The starting design was a 65-residue helical minibinder that sat against its target, a hydrolase, mainly through its second and third helices.

Target sequence: MDYFMIEENAVNRLVKEWNTYGQIVVAYDFDNTVYDYHKEGHDYSEVIELIHELDEAGAYLMVYTARPNTELYKVRNYLKENMIPFDSINKMPDFLPFTENKKLYYNILLDDRAGLESAVNILRKVLTKI

Starting binder sequence: MSPKEKFKAFLREYLKDPERKRAFRKAVEAPLMREFALFFALRKAGVSEDYAKELEEDILEIAEE

Predicted complex (target, then binder):
């Protein structure tokens, strides 16, 4: 099986990155990841609990949303009102090396369209090993 | 202003934003990320990297203000 298709290799790489730098960048989406965009009553508590645990462990939390810039104040207000931690919205850490590339850097992504269960499982294992 | 005074003035102004302060405080607690945060602040303040060792404790103190 290809190296990057093995979950334990993904876990071990993130642990190594975290121990080397003391922090990793965890990106998380807003809609349908921590916010019930379609108002369907879905439960987002497992992801939100993980985000709190990551914050306490010292991860950099980057909200990574497709919402237009004109709506980002709504995203910020919702996260603050619901006490969901974040360090930036659609912006890499100021102190990391910066390029003019369109893709933002992150070590791992929490997104309902990006294998959310797998990312949650990986991060929970990472938190037991740092 | 001296280089150290320029650095501290920049960093205090930069950290007036609560979101920047929150993120910066987490980064300075992490060993290698602290170094990145320090070099970022030196670069933005226009202060030589030669002052890095001298200002490492100051970055921690100011982050806790």
């Amino acid at each position: 099986m290809d190296y990057f298709m093995i979950e334990e290799n993904a876990v071990n790489r993130l642990v190594k990155e975290w121990n080397t730098y003391g922090q990793i960048v965890v990106a998380y989406d807003f809609d349908n990841t921590v916010y019930d965009y379609h108002k369907e009553g879905h439960d987002y508590s497992e992801v939100i609990e993980l985000i709190h645990e990551l914050d306490e462990a010292g991860a950099y939390l980057m909200v990574y949303t497709a919402r237009p810039n004109t709506e980002l104040y709504k995203v910020r207000n919702y996260l603050k009102e619901n006490m969901i931690p974040f360090d930036s919205i659609n912006k890499m850490p100021d102190f990391l090396p910066f390029t003019e590339n369109k893709k933002l850097y992150y070590n791992i992504l929490l997104d309902d369209r990006a294998g959310l269960e797998s990312a949650v499982n990986i991060l929970r294992k990472v938190l037991t090993k740092i | 202003m001296s280089p150290k005074e320029k650095f501290k003035a920049f960093l205090r102004e930069y950290l007036k934003d609560p979101e920047r302060k929150r993120a910066f405080r987490k980064a300075v607690e992490a060993p290698l990320m602290r170094e990145f945060a320090l070099f970022f602040a030196l670069r933005k303040a226009g202060v030589s990297e030669d002052y890095a060792k001298e200002l490492e404790e100051d970055i921690l103190e100011i982050a806790e203000e």

All structures and binding changes described here were computed from predicted interfaces, and none was measured.

The binder's second helix supplied the charge pairs. Its Glu19 formed salt bridges with target Arg76 and Lys80, while its Arg22 and Lys26 both paired with target Asp55 and Asp87. The third helix offered a hydrophobic face, with Leu32, Met33, Phe36 and Phe40 spread over a surface that included target Tyr21, Phe95 and Leu96. From the first helix, Tyr14 reached target Asp94. Each candidate was compared with the parent sequence, meaning the best design up to that point.

When introduced into this binder, Y14W+M33L+F40N severely impaired predicted binding. Binder Tyr14 had hydrogen-bonded to target Asp94, Met33 had rested on target Tyr21, Phe95 and Leu96, and Phe40 had covered target Asp94 and Phe95. The candidate could not be placed reliably, so lost hydrogen bonding and packing were only plausible causes.

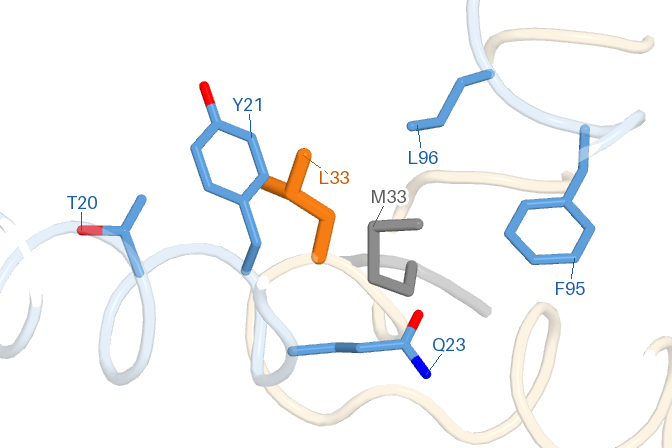
M33L overlaid on the parent pose near target Tyr21, Phe95 and Leu96, with the old side chain gray, the new one orange and target residues blue. The close-ups each come from a single predicted structure, whose polar contacts are dashed; the description keeps to bonds found in a majority of the models.

In the R22E+L32D variant, the modelled interaction was greatly weakened, and no dependable pose emerged. Reversing the charge of binder Arg22 probably turned attraction to target Asp55 and Asp87 into repulsion. The accompanying aspartate replaced a leucine that had lain against target Thr20 and Tyr21.

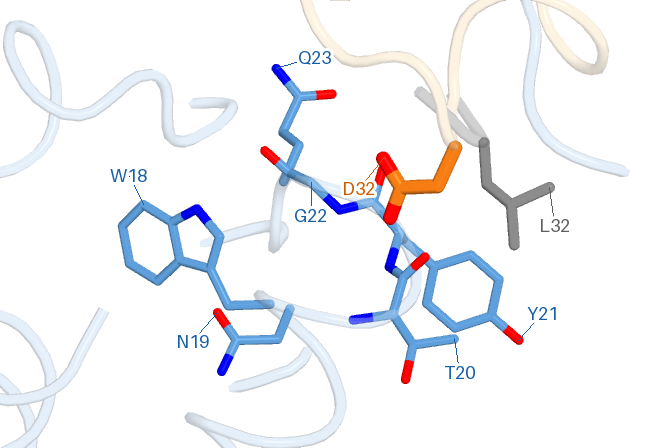
L32D overlaid on the parent pose beside target Thr20, Tyr21 and Gly22.

R20K+A37Y sharply lowered predicted affinity for the target. Binder Arg20 had only grazed target Asp94, and binder Ala37 had only grazed target Phe95. Such marginal contacts did not explain the loss, and the candidate's placement was uncertain.

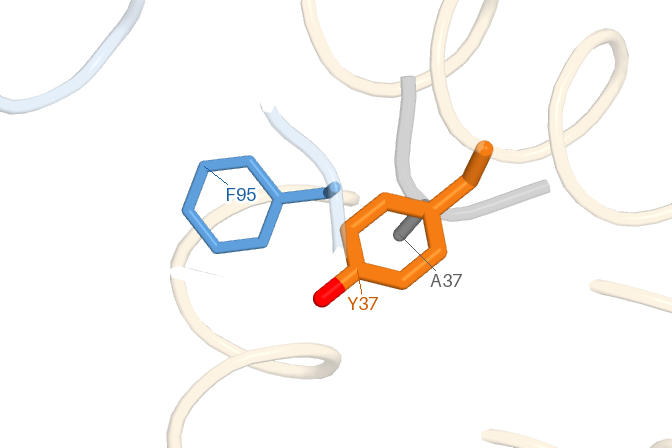
A37Y beside target Phe95.

As for R20K+L32K+F36R, the binder ended up binding better in the model, and this became the parent sequence. On the third helix, Lys32 kept contact with target Thr20 but left Tyr21, while Arg36 stayed on target Tyr21 but left Leu96. Binder Met33 gained target Gln23, and binder Lys20 remained peripheral. Lysine and arginine can pack through their long stems while leaving their charges in water, which may have suited this surface.

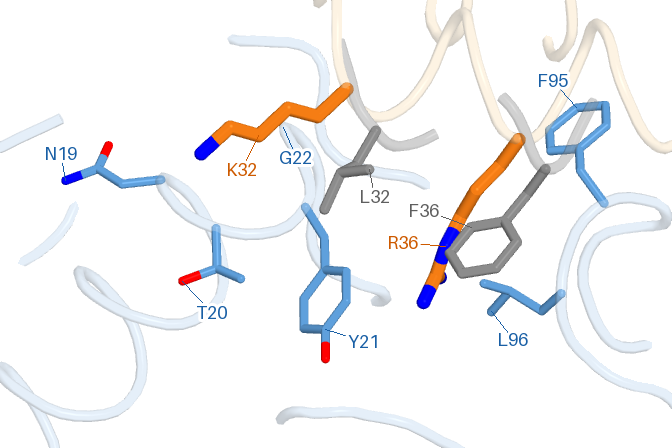
F36R and L32K near target Thr20, Tyr21, Phe95 and Leu96.

K26V+R36E was expected to weaken binding greatly, and it gave no trustworthy pose. Binder Lys26 had bridged target Asp55 and Asp87 and hydrogen-bonded to the backbone of target Ala59, none of which a valine side chain can do. Glutamate also reversed the charge lying against target Tyr21.

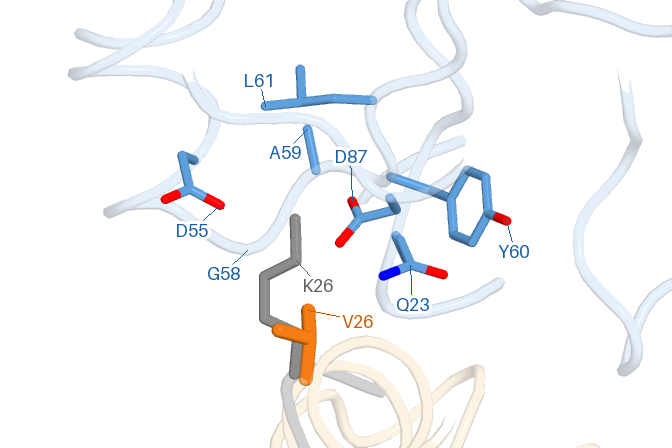
K26V overlaid on the parent pose among target Asp55, Ala59 and Asp87.

The thing to know about A23W+F40K is that it weakened the predicted interaction considerably. Binder Ala23 had fitted against target Tyr60 and Asp87, where tryptophan may have been too bulky, and lysine removed the ring that had covered target Asp94 and Phe95. The new contacts could not be established.

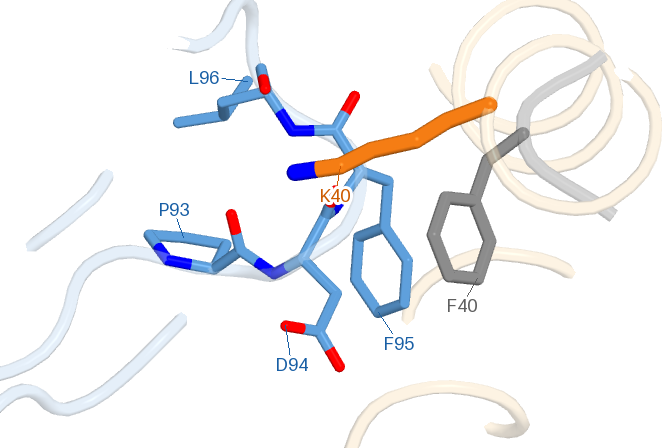
F40K overlaid on the parent pose beside target Asp94 and Phe95.

When introduced into the parent sequence, A23S+A37Y improved predicted binding, and both substitutions were carried forward. Binder Ser23 gave up target Tyr60 but added a hydrogen bond to target Asp87, while binder Tyr37 packed against target Phe95, which alanine had hardly reached. Binder Arg36 also gained that ring as binder Ala27 lost it, and binder Lys20 formed a salt bridge with target Asp94. A37Y had appeared earlier in a much poorer candidate, so its value may have depended on its neighbours.

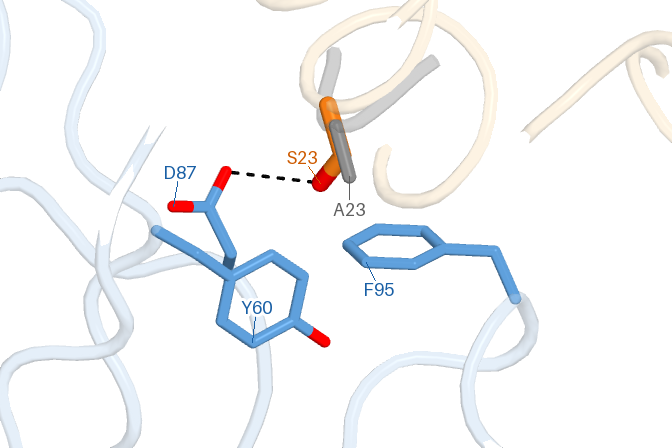
A23S with target Tyr60, Asp87 and Phe95.

In the E19D+A30N variant, the computed interaction was strengthened, making it the new parent sequence. The shorter binder Asp19 kept the salt bridges to target Arg76 and Lys80 but lost contact with target Phe86. In the binder's loop, Asn30 lay against target Gly22 as alanine had. These contacts left the gain unexplained.

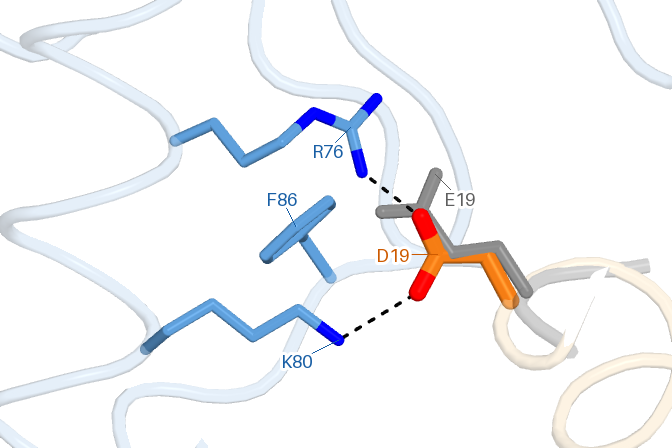
E19D with target Arg76, Lys80 and Phe86.

N30D+Y37F markedly reduced predicted affinity. The new residues still touched target Gly22 and Phe95, respectively, but binder Arg36 lost both its hydrogen bond to the backbone of target Tyr21 and its contact with target Phe95. Adding a charge and removing a hydroxyl, with little change in shape, apparently unsettled a neighbour.

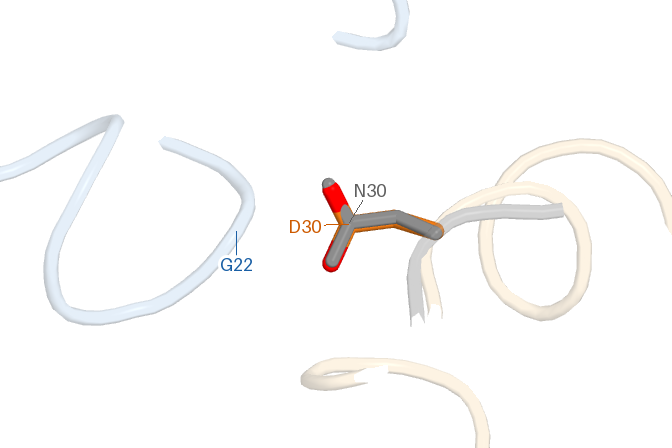
N30D beside target Gly22.

With N30D+R36L, the binder ended up binding far worse in the model and had no well-defined pose. Leucine could not replace the hydrogen bond from binder Arg36 to the backbone of target Tyr21. Aspartate again replaced the neutral residue beside target Gly22, which cast suspicion on that charge without isolating its effect.

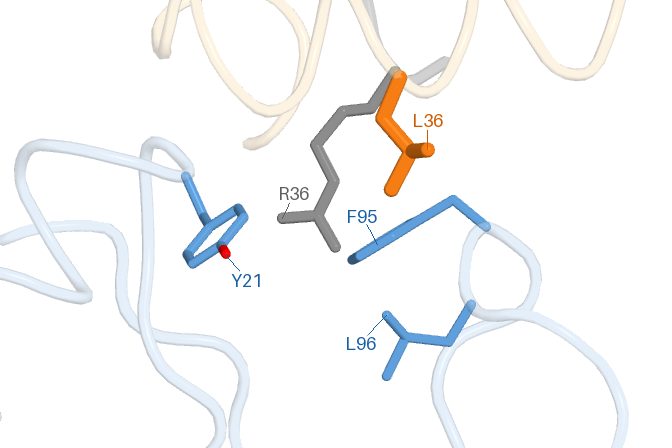
R36L overlaid on the parent pose near target Tyr21, Phe95 and Leu96.

K26R+R36E+Y37A was expected to weaken binding substantially. Arginine preserved the positive charge facing target Asp55 and Asp87, but the other substitutions removed the hydrogen-bond donor to target Tyr21 and a ring against target Phe95. With no reliable pose to inspect, a loosened third helix remained an inference.

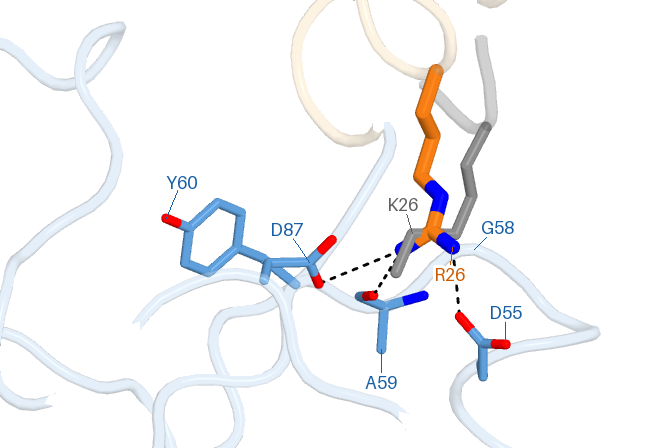
K26R near target Asp55, Gly58, Ala59 and Asp87.

The main point about S23N+M33L is that it greatly weakened the modelled interaction. Binder Asn23 touched target Tyr60 and Asp87 but lacked serine's hydrogen bond. Binder Leu33 kept target Gly22 and Gln23 but lost Phe95, perhaps because branched leucine reaches less far than flexible methionine. Either loss could have mattered.

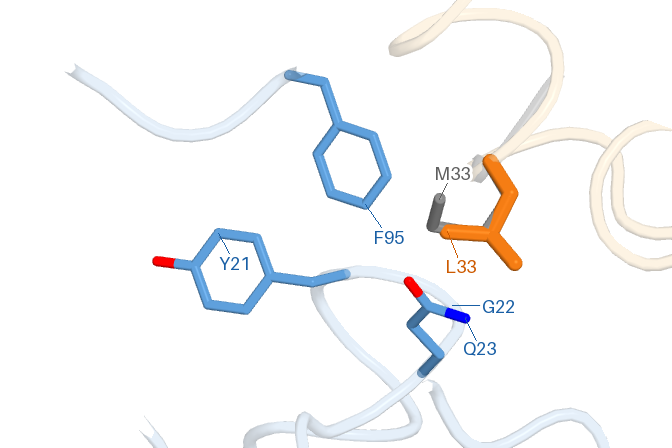
M33L among target Tyr21, Gly22, Gln23 and Phe95.

When introduced together, K32R+M33F+F40Y strongly impaired predicted binding. Binder Arg32 retained the hydrogen bond that lysine by then made to the backbone of target Asn19. However, binder Phe33 left target Gly22 and Gln23 to lie on Phe95 and Leu96, and binder Tyr40 moved from target Asp94 and Phe95 to Pro97. Binder Lys20 lost its salt bridge and binder Arg36 its hydrogen bond, suggesting that the added bulk had shifted the fit.

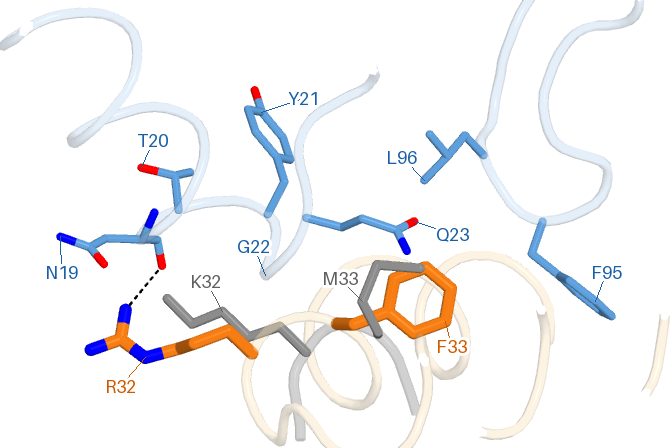
M33F and K32R near target Asn19, Gly22, Gln23 and Phe95.

In the D19Q+K26Q+K32Y variant, the predicted interaction was much weaker, with no convincing pose. Glutamine can hydrogen-bond but carries no charge, so it could not preserve the salt bridges to either target Arg76 and Lys80 or target Asp55 and Asp87. Tyrosine also replaced the lysine that had bonded to target Asn19.

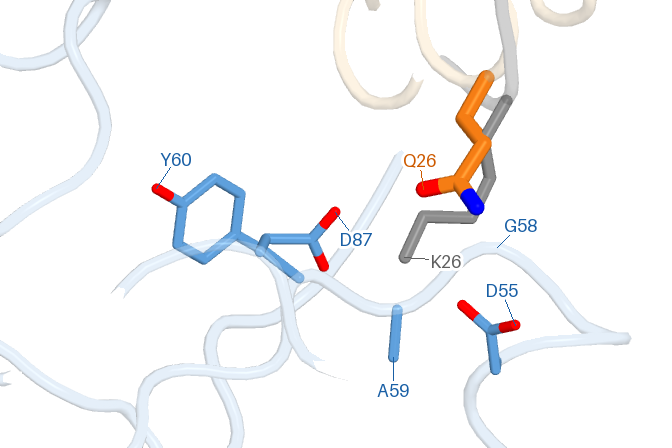
K26Q overlaid on the parent pose near target Asp55, Ala59 and Asp87.

Y14I+S23R+Y37L caused a steep fall in computed affinity and left the pose unresolved. It removed the hydroxyls that had bonded to target Asp94 and Asp87, along with a ring against target Phe95. Arginine might seem a natural partner for target Asp87 but, like tryptophan before it, may have been too large for binder position 23.

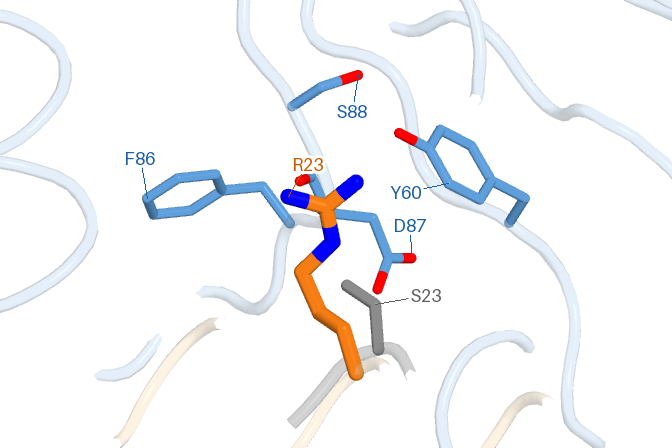
S23R overlaid on the parent pose beside target Tyr60, Phe86 and Asp87.

As for D19E+E29K+I62V, the binder ended up with better predicted binding, and all three substitutions entered the parent sequence. Restored binder Glu19 regained target Phe86 while keeping its salt bridges. Binder positions 29 and 62 made no lasting target contact before or after. Glutamate's reach may have helped, but aspartate had also been part of an improvement, so neither acid was clearly superior.

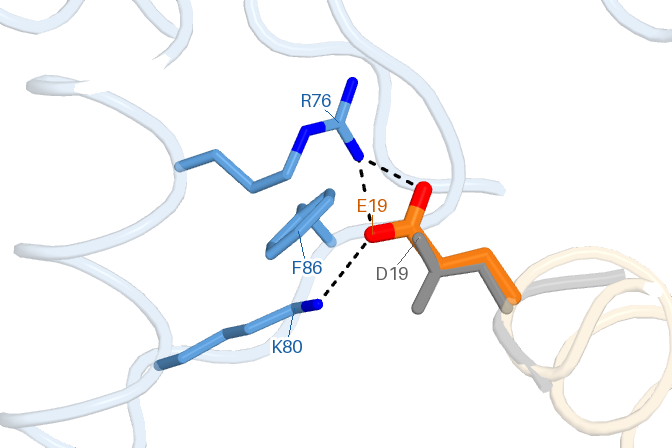
D19E with target Arg76, Lys80 and Phe86.

E19Q+K26Y+K32S was expected to weaken binding drastically, and the candidate could not be positioned with confidence. It removed charged partners for both the basic and acidic patches of the target, a likely cause of the loss. Serine also shortened the side chain that now rested on target Gly22.

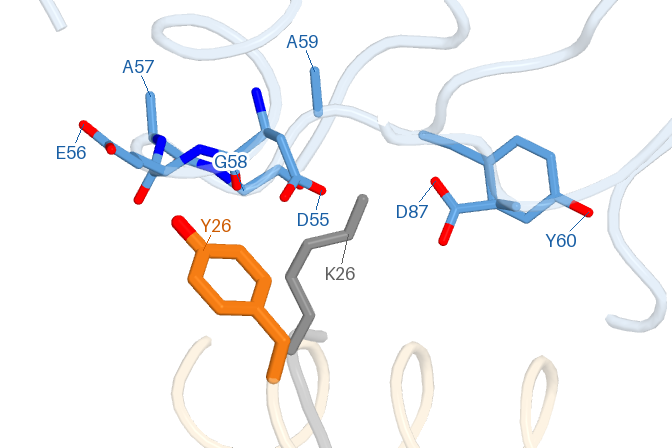
K26Y overlaid on the parent pose near target Asp55, Gly58 and Asp87.

The thing to know about E19Q+K26R+R36L is that it left the predicted interaction far weaker. Binder Arg26 still paired with target Asp55 and Asp87, but binder Gln19 traded its salt bridges for hydrogen bonds to the backbone of target Phe86 and Asp87. Binder Leu36 stayed against target Tyr21 and Phe95 without arginine's hydrogen bond. The new neutral contacts apparently did not make up for those lost.

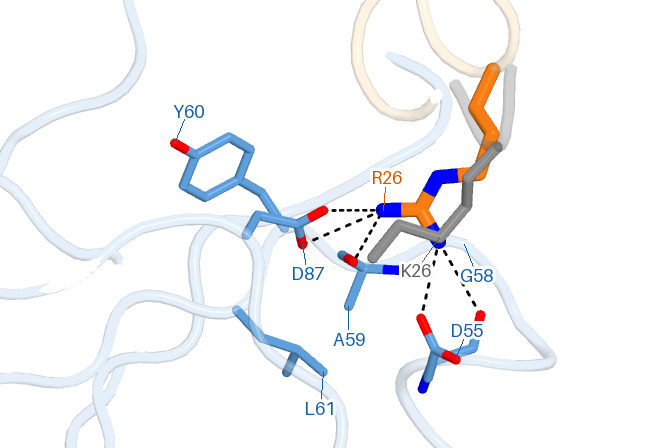
K26R among target Asp55, Gly58, Ala59 and Asp87.

The best design overall carried R20K+A23S+E29K+A30N+L32K+F36R+A37Y+I62V and was predicted to bind far better than the starting design.

Final binder sequence: MSPKEKFKAFLREYLKDPEKKRSFRKAVKNPKMRERYLFFALRKAGVSEDYAKELEEDILEVAEE

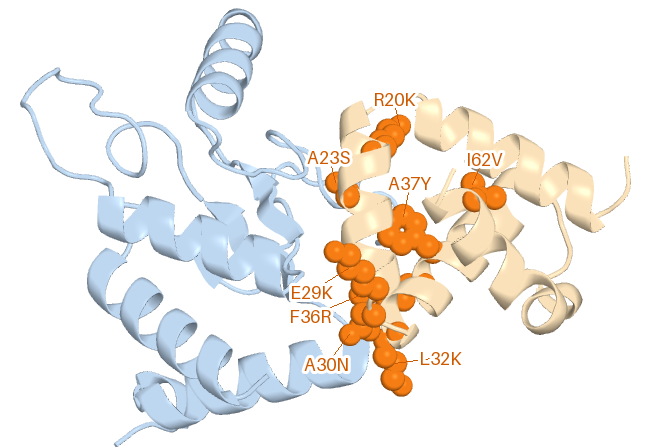
The final complex, with the target pale blue, the binder pale orange and side chains that differ from the start as orange spheres.

For this target, the predictions favored matched charges along the binder's second helix: an acid at position 19 for target Arg76 and Lys80, and Arg22 and Lys26 for target Asp55 and Asp87. Among them, a small hydrogen-bond donor, serine, suited position 23. The best design also kept binder Tyr14 bonded to target Asp94 and neutral binder Asn30 beside target Gly22. On the third helix, the predictions favored Met33, Tyr37 and Phe40 gathered around target Phe95, with lysine at position 32 and an arginine at 36 that could both pack and bond to the backbone of target Tyr21.

Because substitutions always came in groups, these preferences were inferred from combinations. On that evidence, the predictions argued against removing or reversing the binder's charges at positions 19, 22, 26 and 36, enlarging position 23 beyond serine, placing aspartate at 30, or exchanging the methionine at 33 and the phenylalanine at 40, even for similar side chains.